# Side-chain swaps in a minibinder against a bacterial cytoplasmic protein

The target was a cytoplasmic protein from bacteria.

Target sequence: MGIKELLPIGSVVLLEGGEKKLMIFGIKQTADDVEYDYIGVIYPEGNLGNDQGQFFFQHEDIKEVIFKGYEDDERENFIGRLADFYAKQG

Starting minibinder sequence: SMSERERILERLHEELMQVMRRLLGPDYDKLSREELEEILEFLERIKAYLEENFPDDNSPRAKRVKKYVQQLIIAVRNMLR

Predicted complex (target, then binder):
């Protein structure tokens, strides 16, 4: 899956197996030397101040996109720079 | 037909899905610390099993299960903090 195909932050999703929604607030996040496509927070509670309710996941874990987050030129420019960064690594 | 190793990986994936149902179910915020610690111990056993029996398996199924167990371990650790 390409970098430009990642969901924007602010997207609300359901993961396979889960009933609580998550809102994506980060992309391409590393935890314990594993890179994940997303980090999300439990919806609607959000950030609980101590990492509680935060989940790392891959795009393939998403069962349903409830809401696609806001997109504008700033986001497009950022995702383009990120895609260039990964292309140079590869 | 599915090999024995593929059946094991599929079974492990199903176990991890059951954990996900508990962590992201309607009562996610009512899991006791003891229950979370039991889940963490279970996940750690799955991780250890994968490291012992599938150390160099880079197949899509093995990669998915290995990443998923680590994803869930991180989630449970966050809940225990």
């Amino acid at each position: 899956m390409g970098i430009k195909e990642l969901l924007p932050i602010g997207s609300v999703v359901l993961l396979e197996g889960g009933e609580k929604k998550l809102m994506i607030f980060g992309i391409k996040q590393t935890a314990d030397d594993v890179e994940y496509d997303y980090i999300g927070v439990i919806y609607p509670e959000g950030n609980l101040g101590n990492d509680q309710g935060q989940f790392f996941f891959q795009h393939e874990d998403i069962k349903e996109v409830i809401f696609k987050g806001y997109e504008d030129d700033e986001r497009e420019n950022f995702i383009g720079r990120l895609a260039d960064f990964y292309a140079k690594q590869g | 037909s599915m090999s024995e190793r593929e059946r094991i990986l599929e079974r492990l994936h199903e176990e991890l899905m059951q954990v996900m149902r508990r962590l992201l179910g309607p009562d996610y915020d009512k899991l006791s610390r003891e229950e979370l610690e039991e889940i963490l111990e279970f996940l750690e056993r799955i991780k250890a099993y994968l490291e012992e029996n599938f150390p160099d398996d880079n197949s899509p199924r093995a990669k998915r299960v290995k990443k998923y167990v680590q994803q869930l371990i991180i989630a449970v650790r966050n809940m225990l903090r």

All structures and outcomes here came from computer prediction, and none was confirmed by experiment.

## 1. Binder Gly25 and Tyr28

Glutamate in place of Gly25, with aspartate in place of Tyr28, underperformed badly in silico. Both positions lay in the loop after the binder's first helix. Gly25 had only grazed target Lys20, but Tyr28 had rested against target Lys20, Ile42 and Glu45 and hydrogen-bonded to that glutamate. The variant could not be placed reliably on the target. Losing the ring or bringing negative charge near Glu45 may have been responsible, and the starting design remained the current lead.

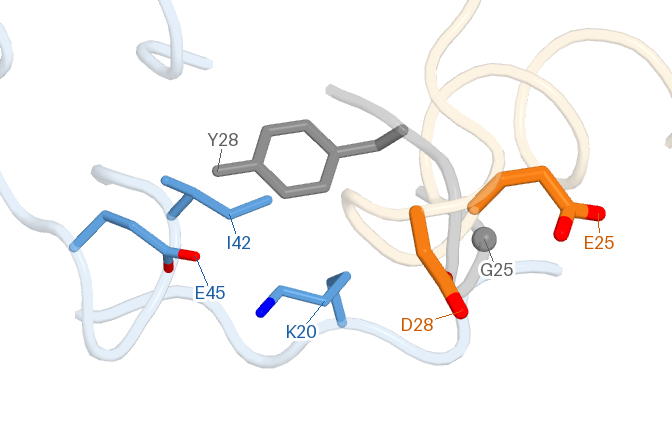
Glutamate in place of Gly25 and aspartate in place of Tyr28, overlaid on the earlier pose, with old side chains gray, new ones orange and target Lys20, Ile42 and Glu45 blue. Here and below, any dashes link polar atoms that lie close in one sampled model; some don't hold up in repeat predictions, and the text doesn't count them.

## 2. Binder Met20 and Leu23

Leucine in place of Met20, with aspartate in place of Leu23, was predicted to be very harmful. In the first helix, Met20 had lain against target Gly17, and Leu23 had brushed target Phe55. No dependable complex emerged, and the pair was dropped. A carboxylate beside an aromatic ring is a plausible culprit, since it sheds water without gaining a partner, but neither swap was tested alone.

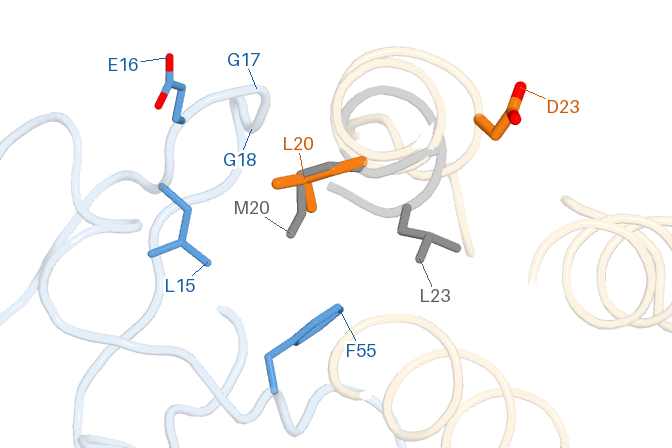
Leucine in place of Met20 and aspartate in place of Leu23, overlaid on the earlier pose near target Leu15, Glu16, Gly17, Gly18 and Phe55.

## 3. Binder His13

Arginine in place of His13 came out ahead in the prediction and gave a new lead. Neither residue kept a steady contact with the target from this spot in the first helix. Elsewhere, binder Lys67 gained packing on target Val34 and a backbone hydrogen bond to target Tyr36, while other contacts lapsed, including the salt bridge from binder Arg64 to target Glu16. Extra positive charge may have suited the acidic target, but the contacts offered no clear explanation.

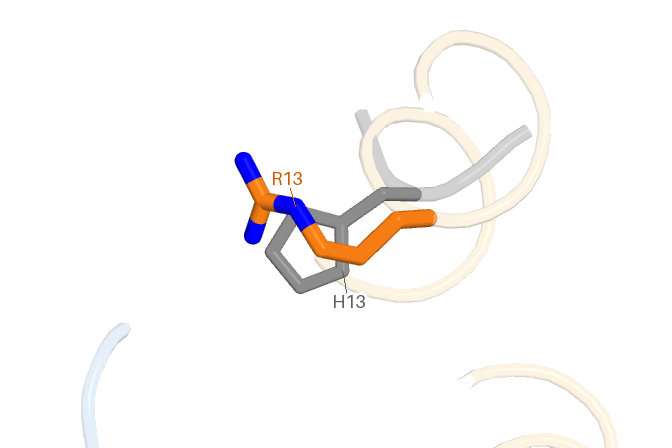
Arginine in place of His13, with no target residue near enough to be drawn.

## 4. Binder Arg81

Tyrosine in place of Arg81 made a poorer predicted binder and was not kept. At the binder's C-terminus, arginine had formed a salt bridge with target Asp51 and a backbone hydrogen bond to target Gln52. Tyrosine held no lasting contact. A bulky, neutral ring probably suited this polar spot poorly, especially while Arg81 supplied the only salt bridge to Asp51.

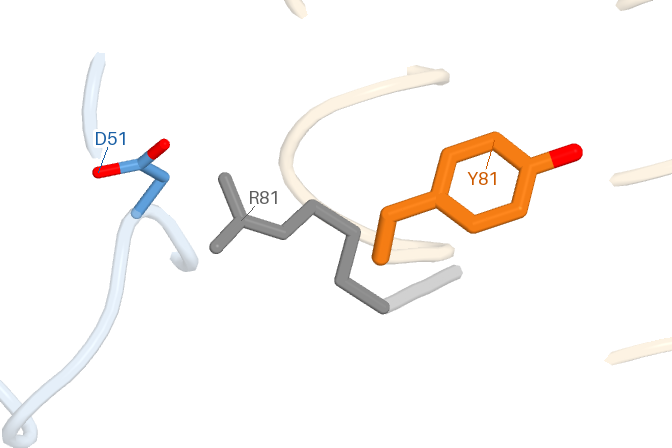
Tyrosine in place of Arg81, beside target Asp51.

## 5. Binder Lys67

Alanine in place of Lys67 was predicted to be harmless, though no improvement, so lysine stayed. This third-helix position lost its packing on target Val34 but kept its hydrogen bond to target Tyr36. That bond used the binder's backbone, which probably explains why the long side chain was dispensable.

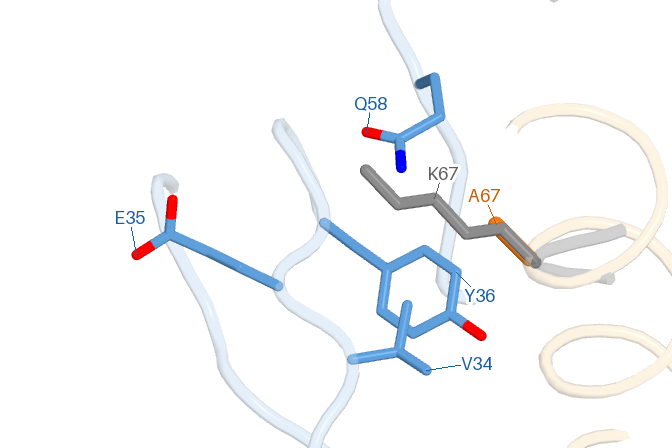
Alanine in place of Lys67, near target Val34, Glu35, Tyr36 and Gln58.

## 6. Binder Asn78

Arginine in place of Asn78 outperformed the current lead in silico and was carried forward. Near the end of the third helix, asparagine had touched target Asp51 and hydrogen-bonded to the backbone of target Gln54. Arginine still contacted both, and it added a salt bridge with Asp51 and packing on target Phe56. Its long aliphatic stem and charged tip seemed well matched to a site with an aromatic ring close to an acid.

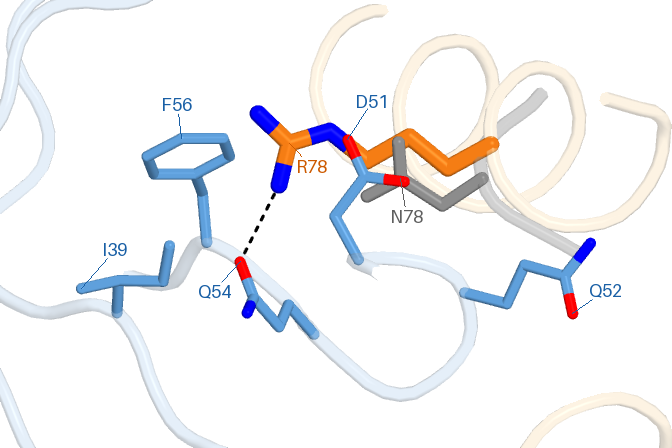
Arginine in place of Asn78, among target Ile39, Asp51, Gln52, Gln54 and Phe56.

## 7. Binder Met20

Tyrosine in place of Met20 was far inferior by the score and was discarded. Methionine had only skimmed target residues Leu15 to Gly18, and tyrosine made no firmer contact. Meanwhile binder Met17 left target Gly17, and binder Arg64 lost its hold on target Glu16 and Glu60. The large, rigid ring may have disturbed how the first helix sat against this target loop.

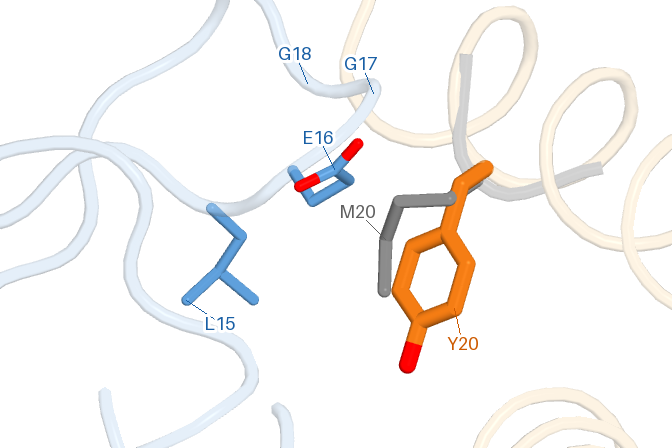
Tyrosine in place of Met20, next to target Leu15, Glu16, Gly17 and Gly18.

## 8. Binder Tyr28

Phenylalanine in place of Tyr28 came out level in the prediction, and the current lead kept its tyrosine. Without the hydroxyl, the hydrogen bond to target Glu45 vanished. The ring also left target Lys20, but it stayed on Ile42 and settled against Glu45, Leu48 and Gly53 of the target. Aromatic packing therefore appeared able to make up for the missing bond.

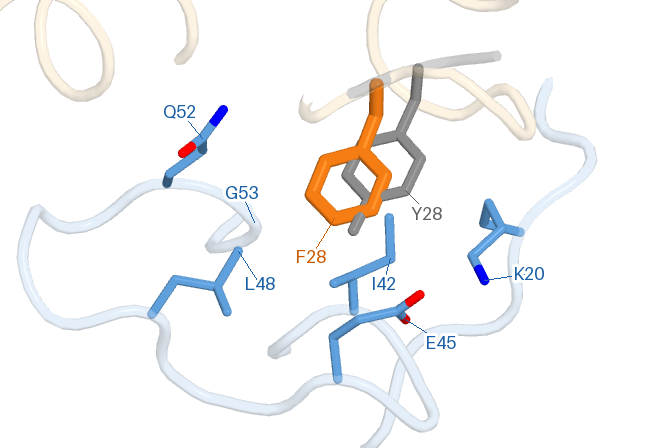
Phenylalanine in place of Tyr28, among target Lys20, Ile42, Glu45, Leu48, Gln52 and Gly53.

## 9. Binder Arg77 and Arg81

With leucine in place of Arg77 and histidine in place of Arg81, the design fell far behind in the prediction and was set aside. Arg77, in the third helix, had been only loosely near target Asp32, while Arg81 had paired with target Asp51. The variant's position on the target was uncertain. Removing two positive charges facing acids may have been costly, though the effects could not be separated.

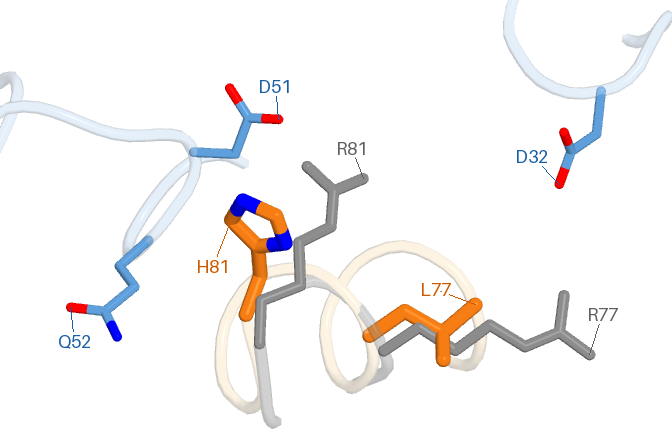
Leucine in place of Arg77 and histidine in place of Arg81, near target Asp32, Asp51 and Gln52.

## 10. Binder Arg78

Tyrosine in place of Arg78 produced a much poorer predicted binder, so arginine remained. The ring still packed on target Phe56, but the salt bridge to target Asp51 and the hydrogen bond to target Gln54 were gone. Together with step 6, this suggested that the polar contacts mattered here and that packing alone could not replace them.

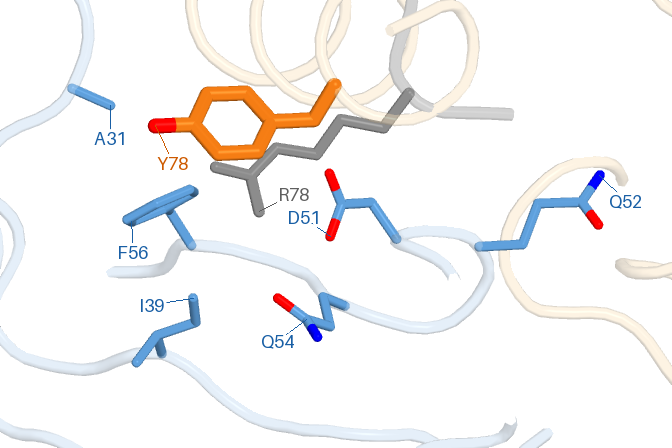
Tyrosine in place of Arg78, with target Ala31, Ile39, Asp51, Gln52, Gln54 and Phe56.

## 11. Binder Gln70 and Gln71

Isoleucine in place of Gln70, with phenylalanine in place of Gln71, underperformed by a wide margin in silico. In the middle of the third helix, Gln70 had hydrogen-bonded to target Asp32. Gln71 had nestled against target Tyr36, Phe56 and Phe57, with hydrogen bonds to Tyr36, Phe56 and Asp61. The variant yielded no trustworthy pose and was rejected. Phenylalanine may have been too large for that crowded spot, although isoleucine could have contributed.

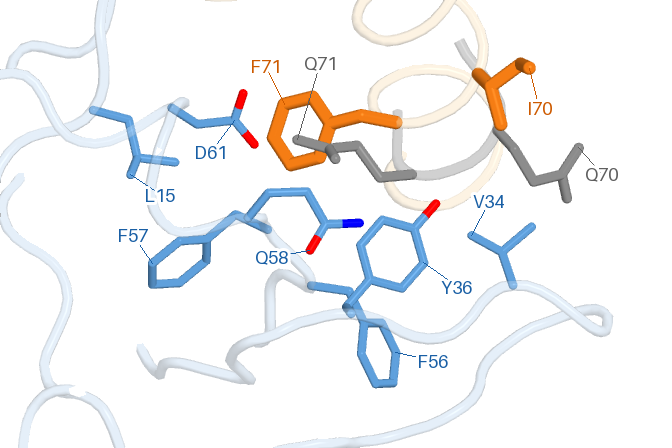
Isoleucine in place of Gln70 and phenylalanine in place of Gln71, near target Leu15, Val34, Tyr36, Phe56, Phe57, Gln58 and Asp61.

## 12. Binder Lys67

Alanine in place of Lys67, now on a lead carrying Arg78, made no clear difference by the score and was not adopted. As before, packing on target Val34 disappeared while the backbone bond to target Tyr36 survived. Binder Arg64 also lost its salt bridge to target Glu16, and binder Gln71 its hydrogen bond to target Asp61, which hinted that neither was essential.

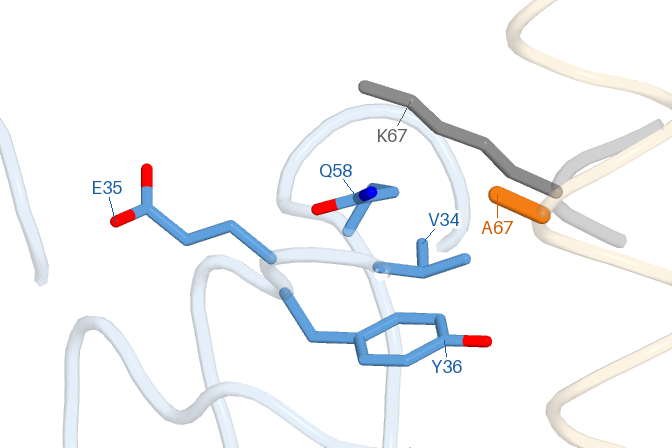
Alanine in place of Lys67, alongside target Val34, Glu35, Tyr36 and Gln58.

## 13. Binder Leu23 and Tyr28

Lysine in place of Leu23, with lysine in place of Tyr28, was predicted to be severely harmful, leaving the current lead unchanged. Leu23 had packed on target Phe55, and Tyr28 on target Lys20 and Ile42. No credible binding arrangement was found. Alongside steps 1 and 2, this suggested that these positions wanted hydrophobic surface more than charge of either sign, although each of those steps involved two swaps.

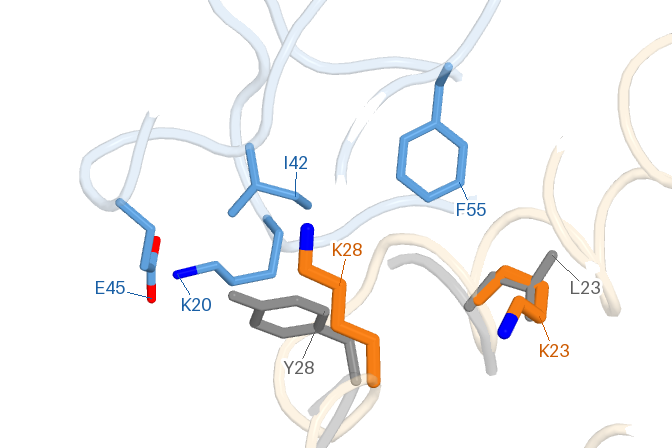
Lysine in place of both Leu23 and Tyr28, overlaid on the earlier pose near target Lys20, Ile42, Glu45 and Phe55.

## 14. Binder Gln71

Alanine in place of Gln71 was far superior by the score, and the variant became the current lead. Alanine kept the backbone hydrogen bond to target Tyr36 and the packing on Tyr36 and Phe56. It gave up the contact with target Phe57 and the side-chain hydrogen bonds to Phe56 and Asp61. Nearby, binder Arg64 and Lys67 gained hydrogen bonds to the target's backbone at Glu60 and Glu35, respectively.

A small, helix-favoring residue probably let the third helix seat more snugly, without having to bury a polar amide among aromatic rings. That reading also fitted the result with phenylalanine in step 11.

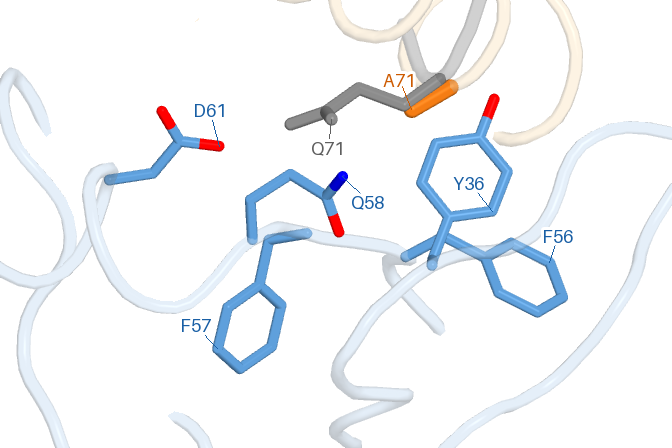
Alanine in place of Gln71, facing target Tyr36, Phe56, Phe57, Gln58 and Asp61.

## 15. Binder Met17 and Met20

Isoleucine in place of Met17, with isoleucine in place of Met20, gave a better predicted binder, and both swaps were kept. Position 17 stayed on target Glu16 but let go of target Gly17, while position 20 moved from target Leu15 and Phe55 onto Gly17. Binder Tyr68 also came to rest on target Asp61. Compact, less flexible side chains may have fitted the target loop better, but the contacts did not show which swap helped.

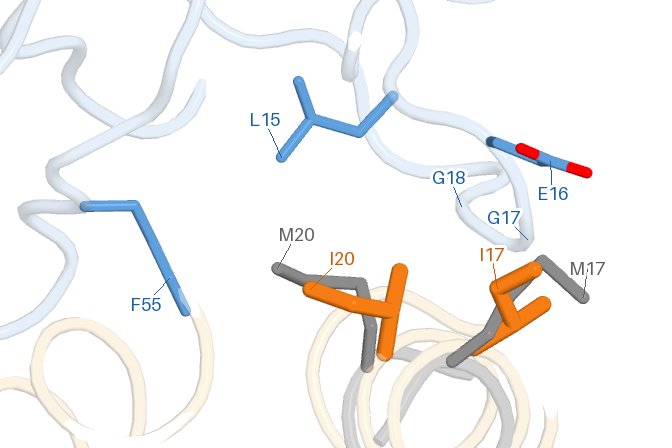
Isoleucine in place of both Met17 and Met20, near target Leu15, Glu16, Gly17, Gly18 and Phe55.

## 16. Binder Arg81

Asparagine in place of Arg81 roughly matched the current lead in silico and did not displace it. The salt bridge to target Asp51 was lost, leaving only a faint contact with target Gln52. Unlike in step 4, binder Arg78 was now there to pair with Asp51, which may have made the terminal charge expendable. A small amide may also have been easier to accommodate than tyrosine.

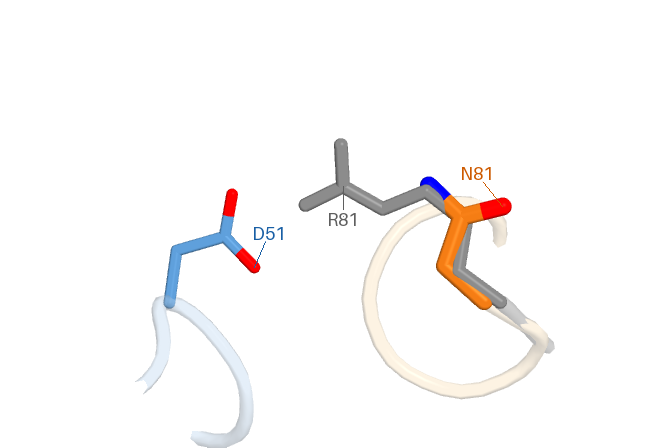
Asparagine in place of Arg81, beside target Asp51.

## 17. Binder Arg64

Histidine in place of Arg64 was neither superior nor inferior by the score, and arginine was retained. Early in the third helix, arginine had formed salt bridges with target Glu60 and Asp61. Histidine packed on both acids and hydrogen-bonded to them, so a polar partner seemed sufficient even without a full charge.

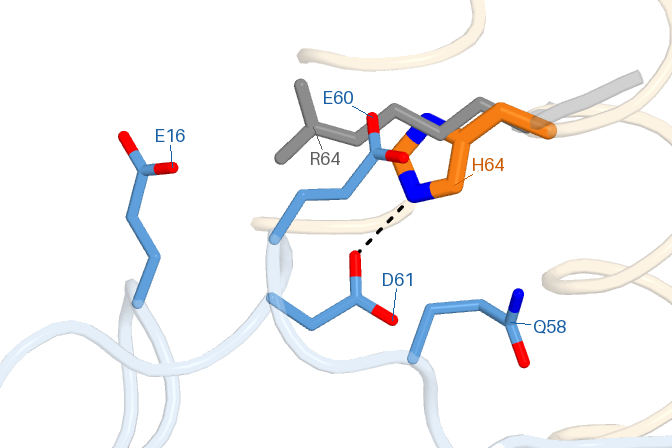
Histidine in place of Arg64, near target Glu16, Gln58, Glu60 and Asp61.

## 18. Binder Gln70 and Arg81

Arginine in place of Gln70, with glutamine in place of Arg81, was predicted to be neutral and was not carried forward. Gln70 had hardly reached the target, whereas arginine hydrogen-bonded to the backbone of target Asp32 and leaned on target Val34. At position 81, a hydrogen bond replaced the salt bridge to target Asp51. The swaps may have offset each other, or both may have mattered little.

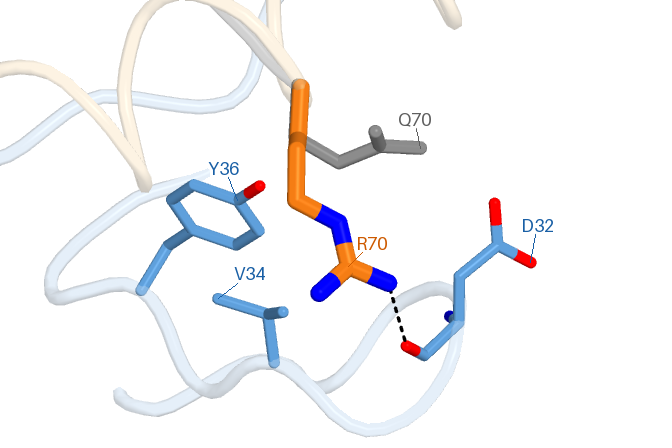
Arginine in place of Gln70, near target Asp32, Val34 and Tyr36.

## 19. Binder Tyr68

Arginine in place of Tyr68 came out about even in the prediction, so tyrosine stayed. This third-helix position traded packing on target Asp61 for a salt bridge with it. The new ion pair may simply have repaid the cost of losing the ring and displacing water from two charges.

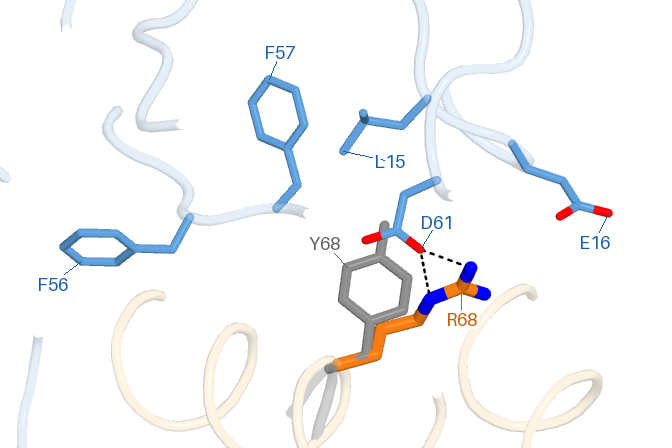
Arginine in place of Tyr68, with target Leu15, Glu16, Phe56, Phe57 and Asp61.

## The resulting design

The best design was the lead from step 15, carrying Arg13, Ile17, Ile20, Ala71 and Arg78. It far outperformed the starting design in silico, and its interface was predicted with confidence. In this model, binder Arg13 formed a salt bridge with target Glu16, a contact not seen when the swap was first made.

Final sequence: SMSERERILERLREELIQVIRRLLGPDYDKLSREELEEILEFLERIKAYLEENFPDDNSPRAKRVKKYVQALIIAVRRMLR

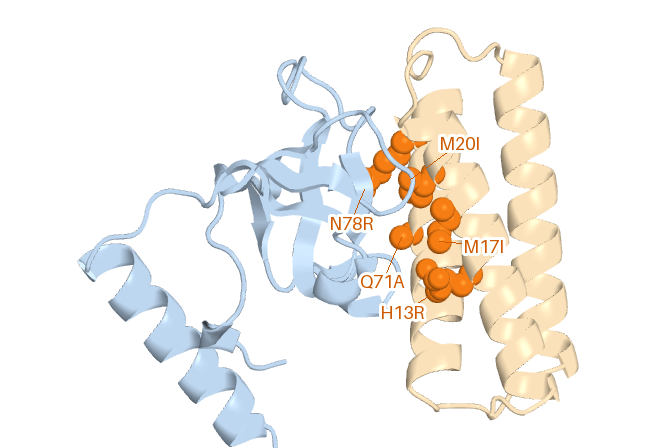
The whole final complex, with the target pale blue, the binder pale orange and side chains that differ from the start shown as orange spheres.

## What the predictions favored

The predictions favored close nonpolar packing on the target's Tyr36, Phe55 and Phe56. Alanine at binder position 71 brought the largest single-swap gain, with Ile74 beside it on target Phe56. Binder Leu23, Leu24, Ala75 and Met79 covered target Phe55, and Leu24 also made backbone hydrogen bonds to target Glu19 and Lys20. Along the first helix, isoleucines at 17 and 20 were favored as a pair, while loop position 28 accepted either tyrosine or phenylalanine.

Around this core, the predictions favored polar or positive partners for the target's acids, most clearly binder Arg78 against target Asp51, with Arg13 also helpful. Binder positions 64, 67 and 68 tolerated the alternatives tried, and position 81 accepted an amide once Arg78 was present.

The predictions argued against tyrosine at binder positions 20, 78 and 81. With less certainty, because the swaps came in pairs, they also disfavored charge at 23 or 28, a large ring at 71, and removing Arg77 and Arg81 together.